The target is a conserved domain protein from Streptococcus, possibly just one domain of it: MDAIRIYARSQVQPVLEKYIYQAYENDLKAIKVTVFYPVDDQEAKRIIELCRDIPAVLDAKWLFGTVIFKVYLKH

The starting antibody Fv, with each chain numbered sequentially: VH: EVQLLESGGDLIQPGGSLRLSCAASGVTISDYPMSWVRQAPGKGLEWVSIIYPDESTDYADSVKGRFTISRDNSKNTLYLQMHSLRAEDTAVYYCARQFWAYFMNVWGKGTTVTVSS VL: DIVMTQSPSFLSASVGDRVTITCRASQGIKRRLAWYQQKPGKAPKLLIQAAKLLQSGVPSRFSGSGSGTEFTLTISSLQPEDFATYYCQQLGSPPFTFGQGTKVEIK

Predicted starting complex, target first:
Amino acid sequence: MDAIRIYARSQVQPVLEKYIYQAYENDLKAIKVTVFYPVDDQEAKRIIELCRDIPAVLDAKWLFGTVIFKVYLKH
Amino acid sequence: EVQLLESGGDLIQPGGSLRLSCAASGVTISDYPMSWVRQAPGKGLEWVSIIYPDESTDYADSVKGRFTISRDNSKNTLYLQMHSLRAEDTAVYYCARQFWAYFMNVWGKGTTVTVSS
Amino acid sequence: DIVMTQSPSFLSASVGDRVTITCRASQGIKRRLAWYQQKPGKAPKLLIQAAKLLQSGVPSRFSGSGSGTEFTLTISSLQPEDFATYYCQQLGSPPFTFGQGTKVEIK
Repeated sequence: MDAIRIYARSQVQPVLEKYIYQAYENDLKAIKVTVFYPVDDQEAKRIIELCRDIPAVLDAKWLFGTVIFKVYLKH
Repeated sequence: EVQLLESGGDLIQPGGSLRLSCAASGVTISDYPMSWVRQAPGKGLEWVSIIYPDESTDYADSVKGRFTISRDNSKNTLYLQMHSLRAEDTAVYYCARQFWAYFMNVWGKGTTVTVSS
Repeated sequence: DIVMTQSPSFLSASVGDRVTITCRASQGIKRRLAWYQQKPGKAPKLLIQAAKLLQSGVPSRFSGSGSGTEFTLTISSLQPEDFATYYCQQLGSPPFTFGQGTKVEIK
């Protein structure tokens, strides 16, 4: 079970892109993304949209009320 | 929107030198690997060189020791310094943004280098 | 160096045909392969990222498959605007070599 840890809002996109493609090339079905900063509804929506815009991503879901997102990958 | 524009291509004699430039906008070129790719008239694509965000570099064997890739971050510009040019270096030269180990998604229009004896 | 063998080198097909182009890598490269389209006088255009992922703005009739050493670009129903040369590129390790290209002519 692979997990990505992100510590700043500015790092979300570059970290997501790098590790999602690494997970994709290794045939992983999903990954867990944990951010280490406060997440309100607006930030959660931003992260979900960033994930969904990445071609290797099938879908992304926020574990509501947490700092955890589950990102499902294409095969 | 990312845009790349090459310049500096010219007609030059064998043994000569040229420096190609690639002006970038819409991206900070130090954030991603940047590559040069060339295409001789009527031929296929040939990867030439790459520079990474940490400034490490790599080259095709056909150009090692003669070509140097570099960038100027303050001008957001990529360079290819070419020395000891040969007829087989005649090509259209493209710069491209490389997305790590997966693809090149933004290409310039190309600049033409002709090495004529 | 990883050698990319692309086949066929030339292909003539009719509008509506299913077209398949293959690339074989001399070493395993996982999914570190891209497909490009190039029309005369133009820069290459990315079609397929990372073996299988369709680039934004590219018609869904284009698809990629494969992993490791064998890769395929498929055009499900060839259109007149698909007349072009197609290249694969391995990005597993430098030098990041291209296949020799496949010129597709519409008959």

All structures and outcomes here come from a prediction model, not from measurement, and real binding may differ.

## Step 1: L:K52R

The swap L:K52R is predicted to stabilize the complex. (H: and L: mark the antibody's heavy and light chains; residues without a prefix are the target's.) In CDR-L2, the lysine rests against H75 at the target's C-terminus, whereas arginine forms a hydrogen bond to that residue's backbone. Its longer reach and extra donors plausibly account for the gain. This variant becomes the template, the best design so far and the basis for further swaps.

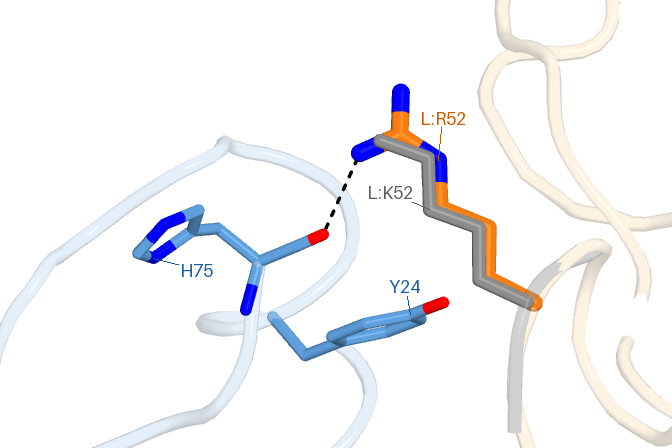
L:K52R near Y24 and H75, with the old side chain in gray, the new one in orange and target residues in blue. Throughout, dashed lines are the polar contacts of just the one model drawn; the text counts only contacts that most of the models share.

## Step 2: H:Y102I + L:R31I

The calculation disfavors H:Y102I + L:R31I, so the template stands. In CDR-H3, H:Y102 lies against Y21 and E25 and hydrogen-bonds to E25; isoleucine retains only the Y21 contact. In CDR-L1, L:I31 still touches Y24 and E25 but cannot make arginine's salt bridge with D27 or its hydrogen bond to the Y24 backbone. L:A50 also loses its hold on Y21 and Y24, while CDR-H1 gains contacts with Q11 and P14. Both swaps strip polar partners from an acidic patch, and either could be responsible.

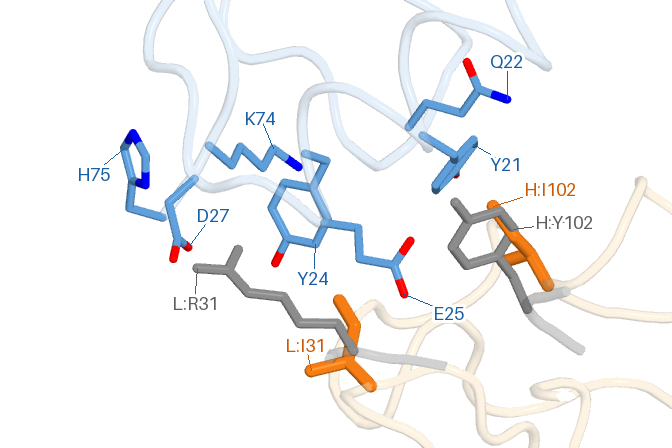
H:Y102I + L:R31I, with target residues including Y21, Y24, E25 and D27.

## Step 3: H:Y102K

H:Y102K is predicted to destabilize the complex greatly and is dropped. Lysine might seem a natural partner for E25, but the model finds no reliable binding arrangement for this variant. A positive charge apparently cannot replace a ring that covers Y21 while presenting a hydroxyl to E25.

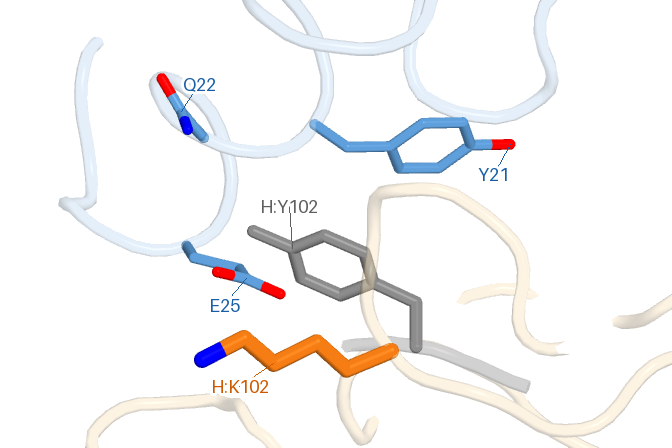
H:Y102K beside Y21, Q22 and E25.

## Step 4: L:I29V

With L:I29V, predicted stability is essentially unchanged. Neither side chain at this CDR-L1 position makes lasting contact with the target. The neighboring L:K30 stops packing against E25, at no evident cost. The template keeps isoleucine.

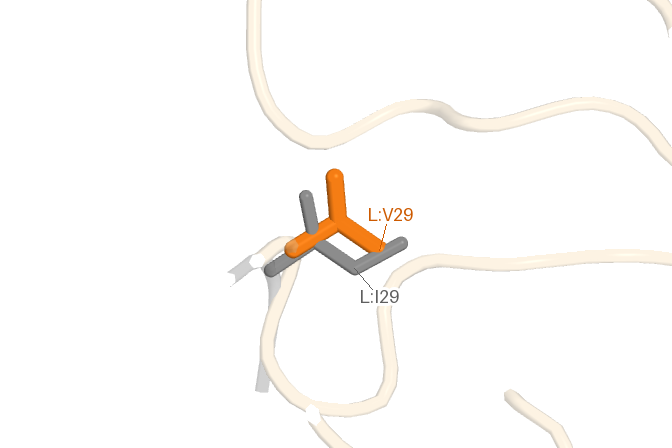
L:I29V, with no target residue close enough to be drawn.

## Step 5: H:F99V + L:K30G

H:F99V + L:K30G is favored by the calculation and becomes the template. In CDR-H3, the smaller valine preserves phenylalanine's packing against E17 and Y21. Glycine in CDR-L1 gives up lysine's hydrogen bond to N26 and only grazes E25.

Elsewhere, H:D31 gains a hydrogen bond to Q11, and both it and H:Y32 settle against P14. L:A50 loses contact with Y21, and L:R52 loses its bond to H75. Trimming two side chains may let CDR-H1 sit closer to the helix, but neither swap can be credited alone.

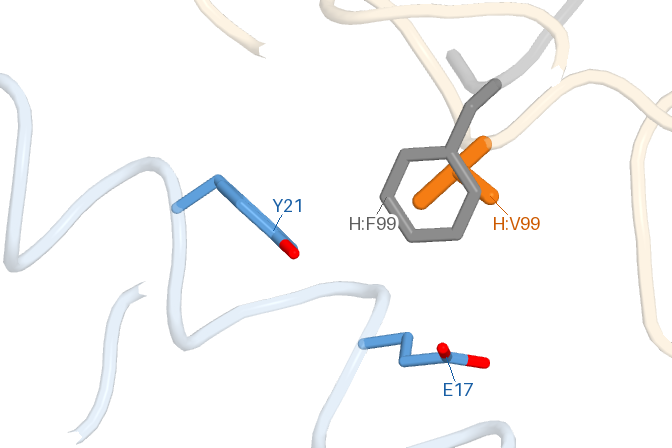
The H:F99V swap beside E17 and Y21.

## Step 6: H:F103Y

The calculation strongly disfavors H:F103Y, and phenylalanine stays. Either ring at this CDR-H3 position packs against Y21, but with tyrosine, H:V99 loses its Y21 contact while L:A50 gains one. The added hydroxyl makes no hydrogen bond to the target, so it may crowd the site or be buried without a partner. These modest contact changes do not fully explain so large a penalty.

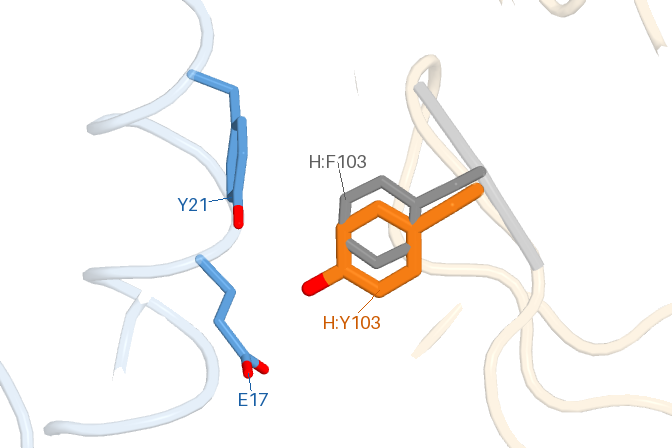
H:F103Y near E17 and Y21.

## Step 7: H:D31F + L:R31H

A large destabilization is predicted for H:D31F + L:R31H, and the pair is discarded. In CDR-H1, phenylalanine touches Q11 and P14 but cannot reproduce aspartate's hydrogen bond to Q11. The light chain loses more. L:R31 packs against and hydrogen-bonds to both Y24 and E25, and pairs with D27, whereas the shorter, mostly neutral histidine only brushes E25. L:A50 also lets go of Y24. As in step 2, losing the arginine is a plausible cause, though a second swap again prevents a clean attribution.

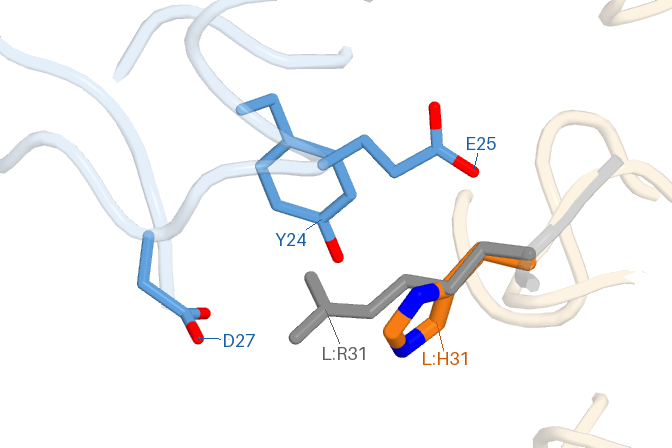
The L:R31H swap beside Y24, E25 and D27.

## Step 8: L:L53V

L:L53V is strongly disfavored by the calculation, so leucine remains. This CDR-L2 residue bridges Y21 and Y24 on the helix and P55, A56 and K74 in the loops. Valine, one carbon shorter, no longer reaches Y21 or K74. The packing of H:V99 against Y21 and the backbone hydrogen bond from L:A50 to Y24 disappear too. Underfilling this largely hydrophobic site seems to loosen its surroundings.

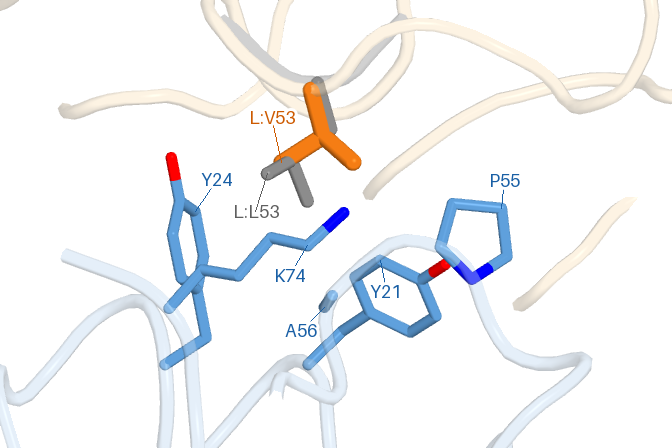
L:L53V among Y21, Y24, P55, A56 and K74.

## Step 9: H:V99N + H:Y102N

Together, H:V99N + H:Y102N are predicted to destabilize the complex severely, and neither is kept. The model cannot place this variant on the target with confidence. Both original residues pack against Y21, and two small polar amides probably offer its ring too little nonpolar surface. Their separate effects are unknown.

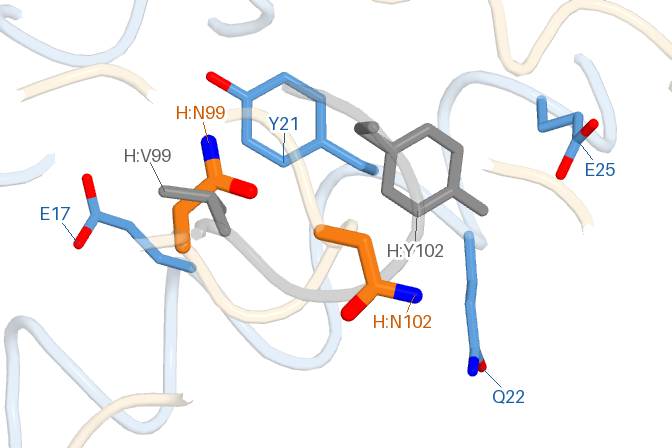
H:V99N + H:Y102N, laid onto the template's pose, near E17, Y21, Q22 and E25.

## Step 10: H:D31E + H:Y32F

H:D31E + H:Y32F is disfavored by the calculation, leaving the template as it is. Both CDR-H1 residues stay against P14, but each loses a hydrogen bond: H:E31 to Q11, and H:F32, lacking the hydroxyl, to E17. The ring now touches Q13 in place of E17. That glutamate picks up a salt bridge with H:R97 and packing from H:W100, while L:R31 loses its backbone bond to E25. The new contacts apparently do not make up for those lost.

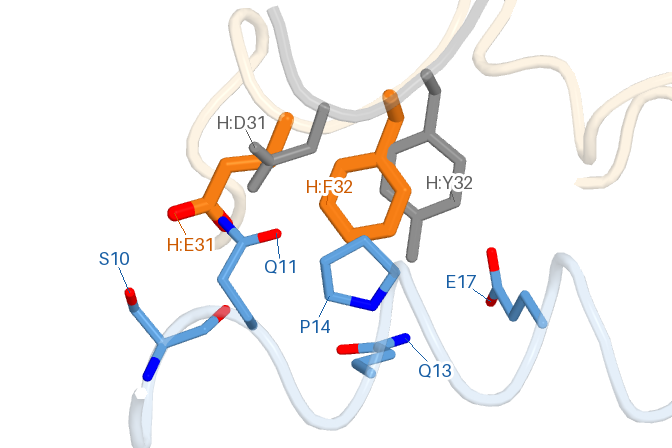
H:D31E + H:Y32F near Q11, Q13, P14 and E17.

## Step 11: H:Y102K

Tried on the current template, H:Y102K is again predicted to destabilize the complex greatly and is set aside. As in step 3, no dependable bound structure emerges once the tyrosine's contacts with Y21 and E25 are given up. The preference for tyrosine over lysine thus holds both with and without the step 5 swaps.

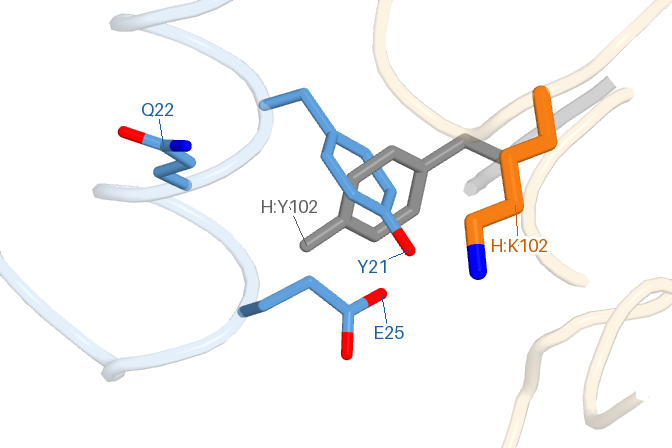
H:Y102K in the current template, beside Y21, Q22 and E25.

## Step 12: H:D31E

On its own, H:D31E is predicted to destabilize the complex, and aspartate is retained. Glutamate makes the same hydrogen bond to Q11 and the same contact with P14, so the contacts do not explain the result. A longer, more flexible side chain may simply cost more to hold in place. This swap could also account for some or all of the penalty in step 10.

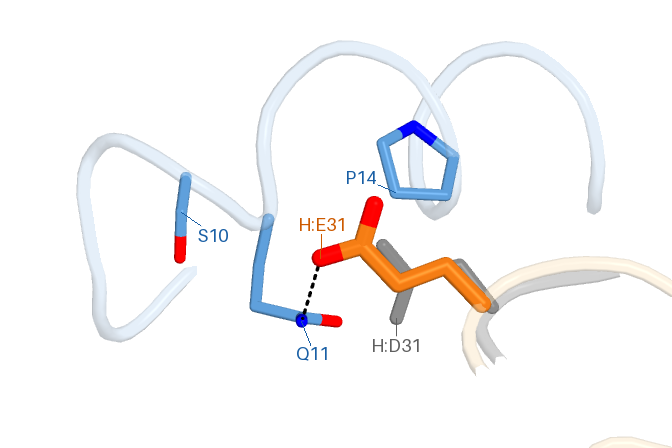
H:D31E beside S10, Q11 and P14.

## Step 13: L:R52H

The calculation disfavors L:R52H, and it is not adopted. In this template, arginine only skims Y24, as does histidine. The differences lie nearby: L:R31 loses its packing against Y24 and its backbone bond to E25, and L:A50 loses its backbone bond to Y24. L:R52 may therefore act indirectly, by helping to position the light-chain loops.

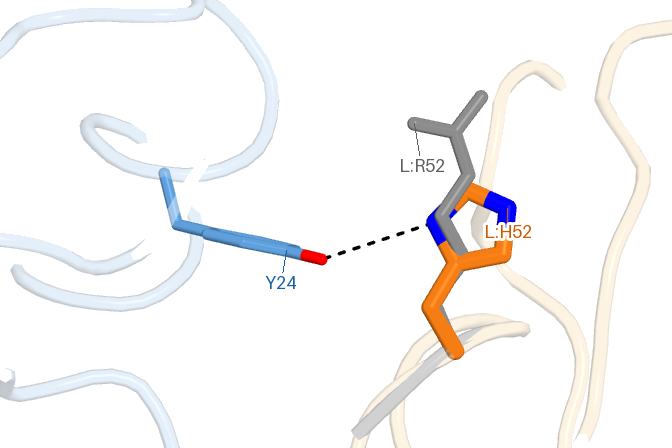
L:R52H near Y24.

## Step 14: H:W100F + L:R32K

H:W100F + L:R32K is neither favored nor disfavored by the calculation, so the template is unchanged. In CDR-H3, phenylalanine keeps tryptophan's contact with K18 and adds one with E17. In CDR-L1, lysine preserves arginine's salt bridge with E25 and also packs against that residue. Both swaps are conservative, and they could be individually neutral or could cancel each other.

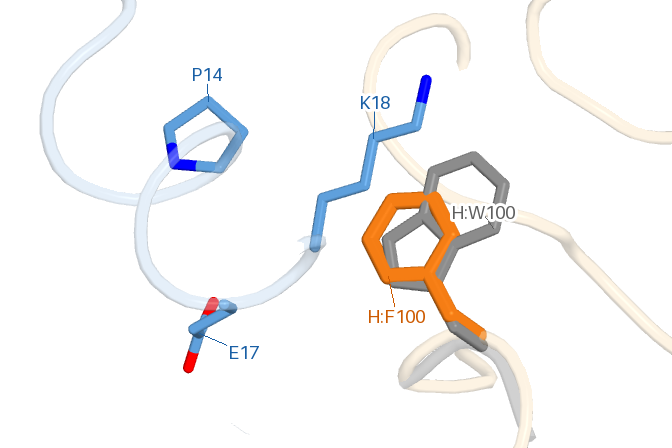
The H:W100F swap near P14, E17 and K18.

## Step 15: L:R52Y + L:L53F

L:R52Y + L:L53F is predicted to destabilize the complex substantially and is not carried forward. L:Y52 remains marginal to Y24, and L:F53 touches the same target residues as leucine. Around them, H:V99 loses Y21 while L:A50 gains it, and L:R31 loses its packing and backbone bond with E25. Bulkier rings may push the neighboring loops out of place, although the penalty cannot be assigned to either swap.

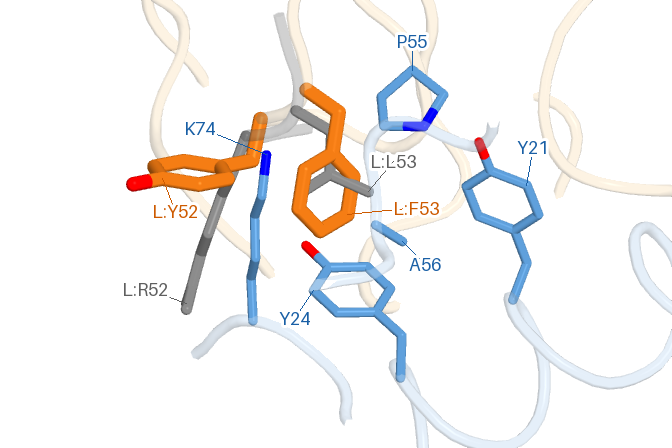
L:R52Y + L:L53F among Y21, Y24, P55, A56 and K74.

## Step 16: H:V99K

The calculation heavily disfavors H:V99K, and valine stays. Lysine forms a salt bridge with E17 but gives up valine's packing against both E17 and Y21. Since phenylalanine and valine each provide that packing, the position appears to need nonpolar surface more than a complementary charge, which is costly to strip of water.

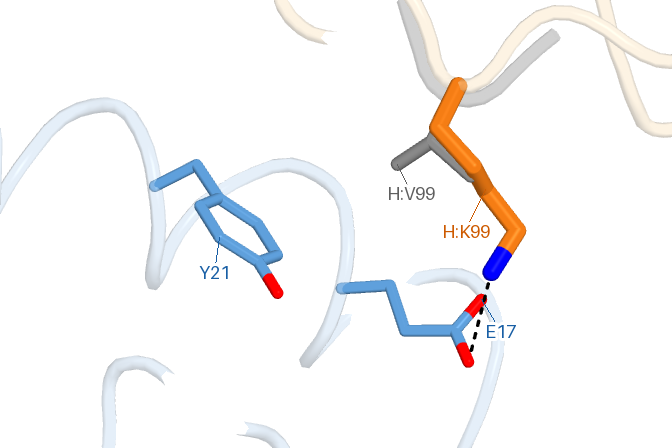
H:V99K beside E17 and Y21.

## Step 17: H:F103W + L:L53Y

For H:F103W + L:L53Y, the prediction is a sharply destabilized complex, and the template stands. The model gives no trustworthy placement, so the new contacts are unknown. Both swaps enlarge a side chain that packs against Y21 and add a polar group to it. Crowding is a reasonable guess, consistent with steps 6 and 15, but either swap might be enough.

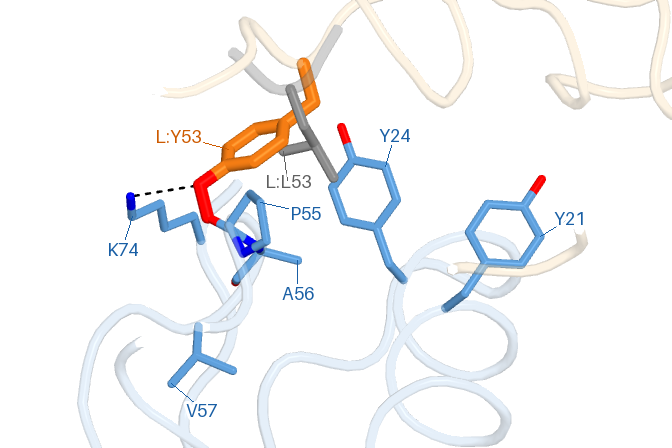
The L:L53Y swap among Y21, Y24, P55, A56, V57 and K74.

## Step 18: L:R32K

Alone, L:R32K is predicted to stabilize the complex and is carried forward. Lysine retains the salt bridge with E25 and adds packing against it, while H:Y102 gains a contact with Q22. The more compact charged group may allow a closer fit. Comparison with step 14 suggests that H:W100F offsets this benefit when the two are combined.

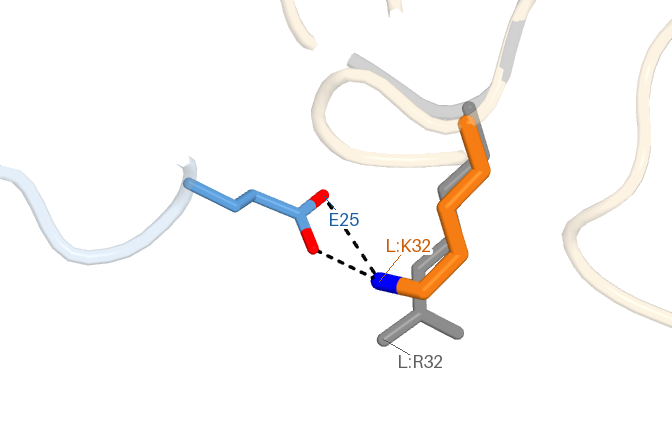
L:R32K beside E25.

## The resulting design

The best design overall carries H:F99V + L:K30G + L:R32K + L:K52R. The calculation strongly favors it over the starting antibody and models its interface with confidence.

Its sequence: VH: EVQLLESGGDLIQPGGSLRLSCAASGVTISDYPMSWVRQAPGKGLEWVSIIYPDESTDYADSVKGRFTISRDNSKNTLYLQMHSLRAEDTAVYYCARQVWAYFMNVWGKGTTVTVSS VL: DIVMTQSPSFLSASVGDRVTITCRASQGIGRKLAWYQQKPGKAPKLLIQAARLLQSGVPSRFSGSGSGTEFTLTISSLQPEDFATYYCQQLGSPPFTFGQGTKVEIK

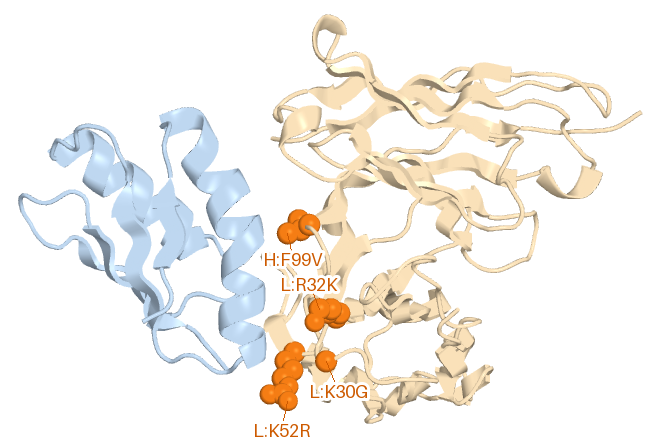
The whole final complex, with the target in pale blue, the binder in pale orange and the side chains that differ from the start as orange spheres.

## What this target wants

The predictions favor closely fitted hydrophobic packing around Y21. A compact nonpolar residue such as H:V99 suits the space by E17, H:F103 supplies a plain aromatic ring, and L:L53 links Y21 and Y24 to P55, A56 and K74. H:Y102 both covers Y21 and hydrogen-bonds to E25. The framework residue L:Q49 also hydrogen-bonds to Y21, and L:A50 to Y24, though neither is varied here.

At the acidic end of the site, the predictions favor positive side chains of the right reach: L:K32 for E25, and L:R31 for D27 and the Y24 backbone. The case for L:R31 rests on paired swaps. Nearby, L:R52 is preferred to lysine or histidine despite little direct contact in the final design.

At the other end, the favored designs keep the short H:D31 for Q11, H:Y32 for P14 and E17, and H:W100 against K18. The evidence for the last two is indirect.

The calculation argues against trading packing on Y21 for a charge at H:99 or H:102, even with a glutamate close by. It also disfavors adding a hydroxyl to H:F103, shortening L:L53 or lengthening H:D31, and larger rings at L:53 are strongly disfavored in both combinations tried.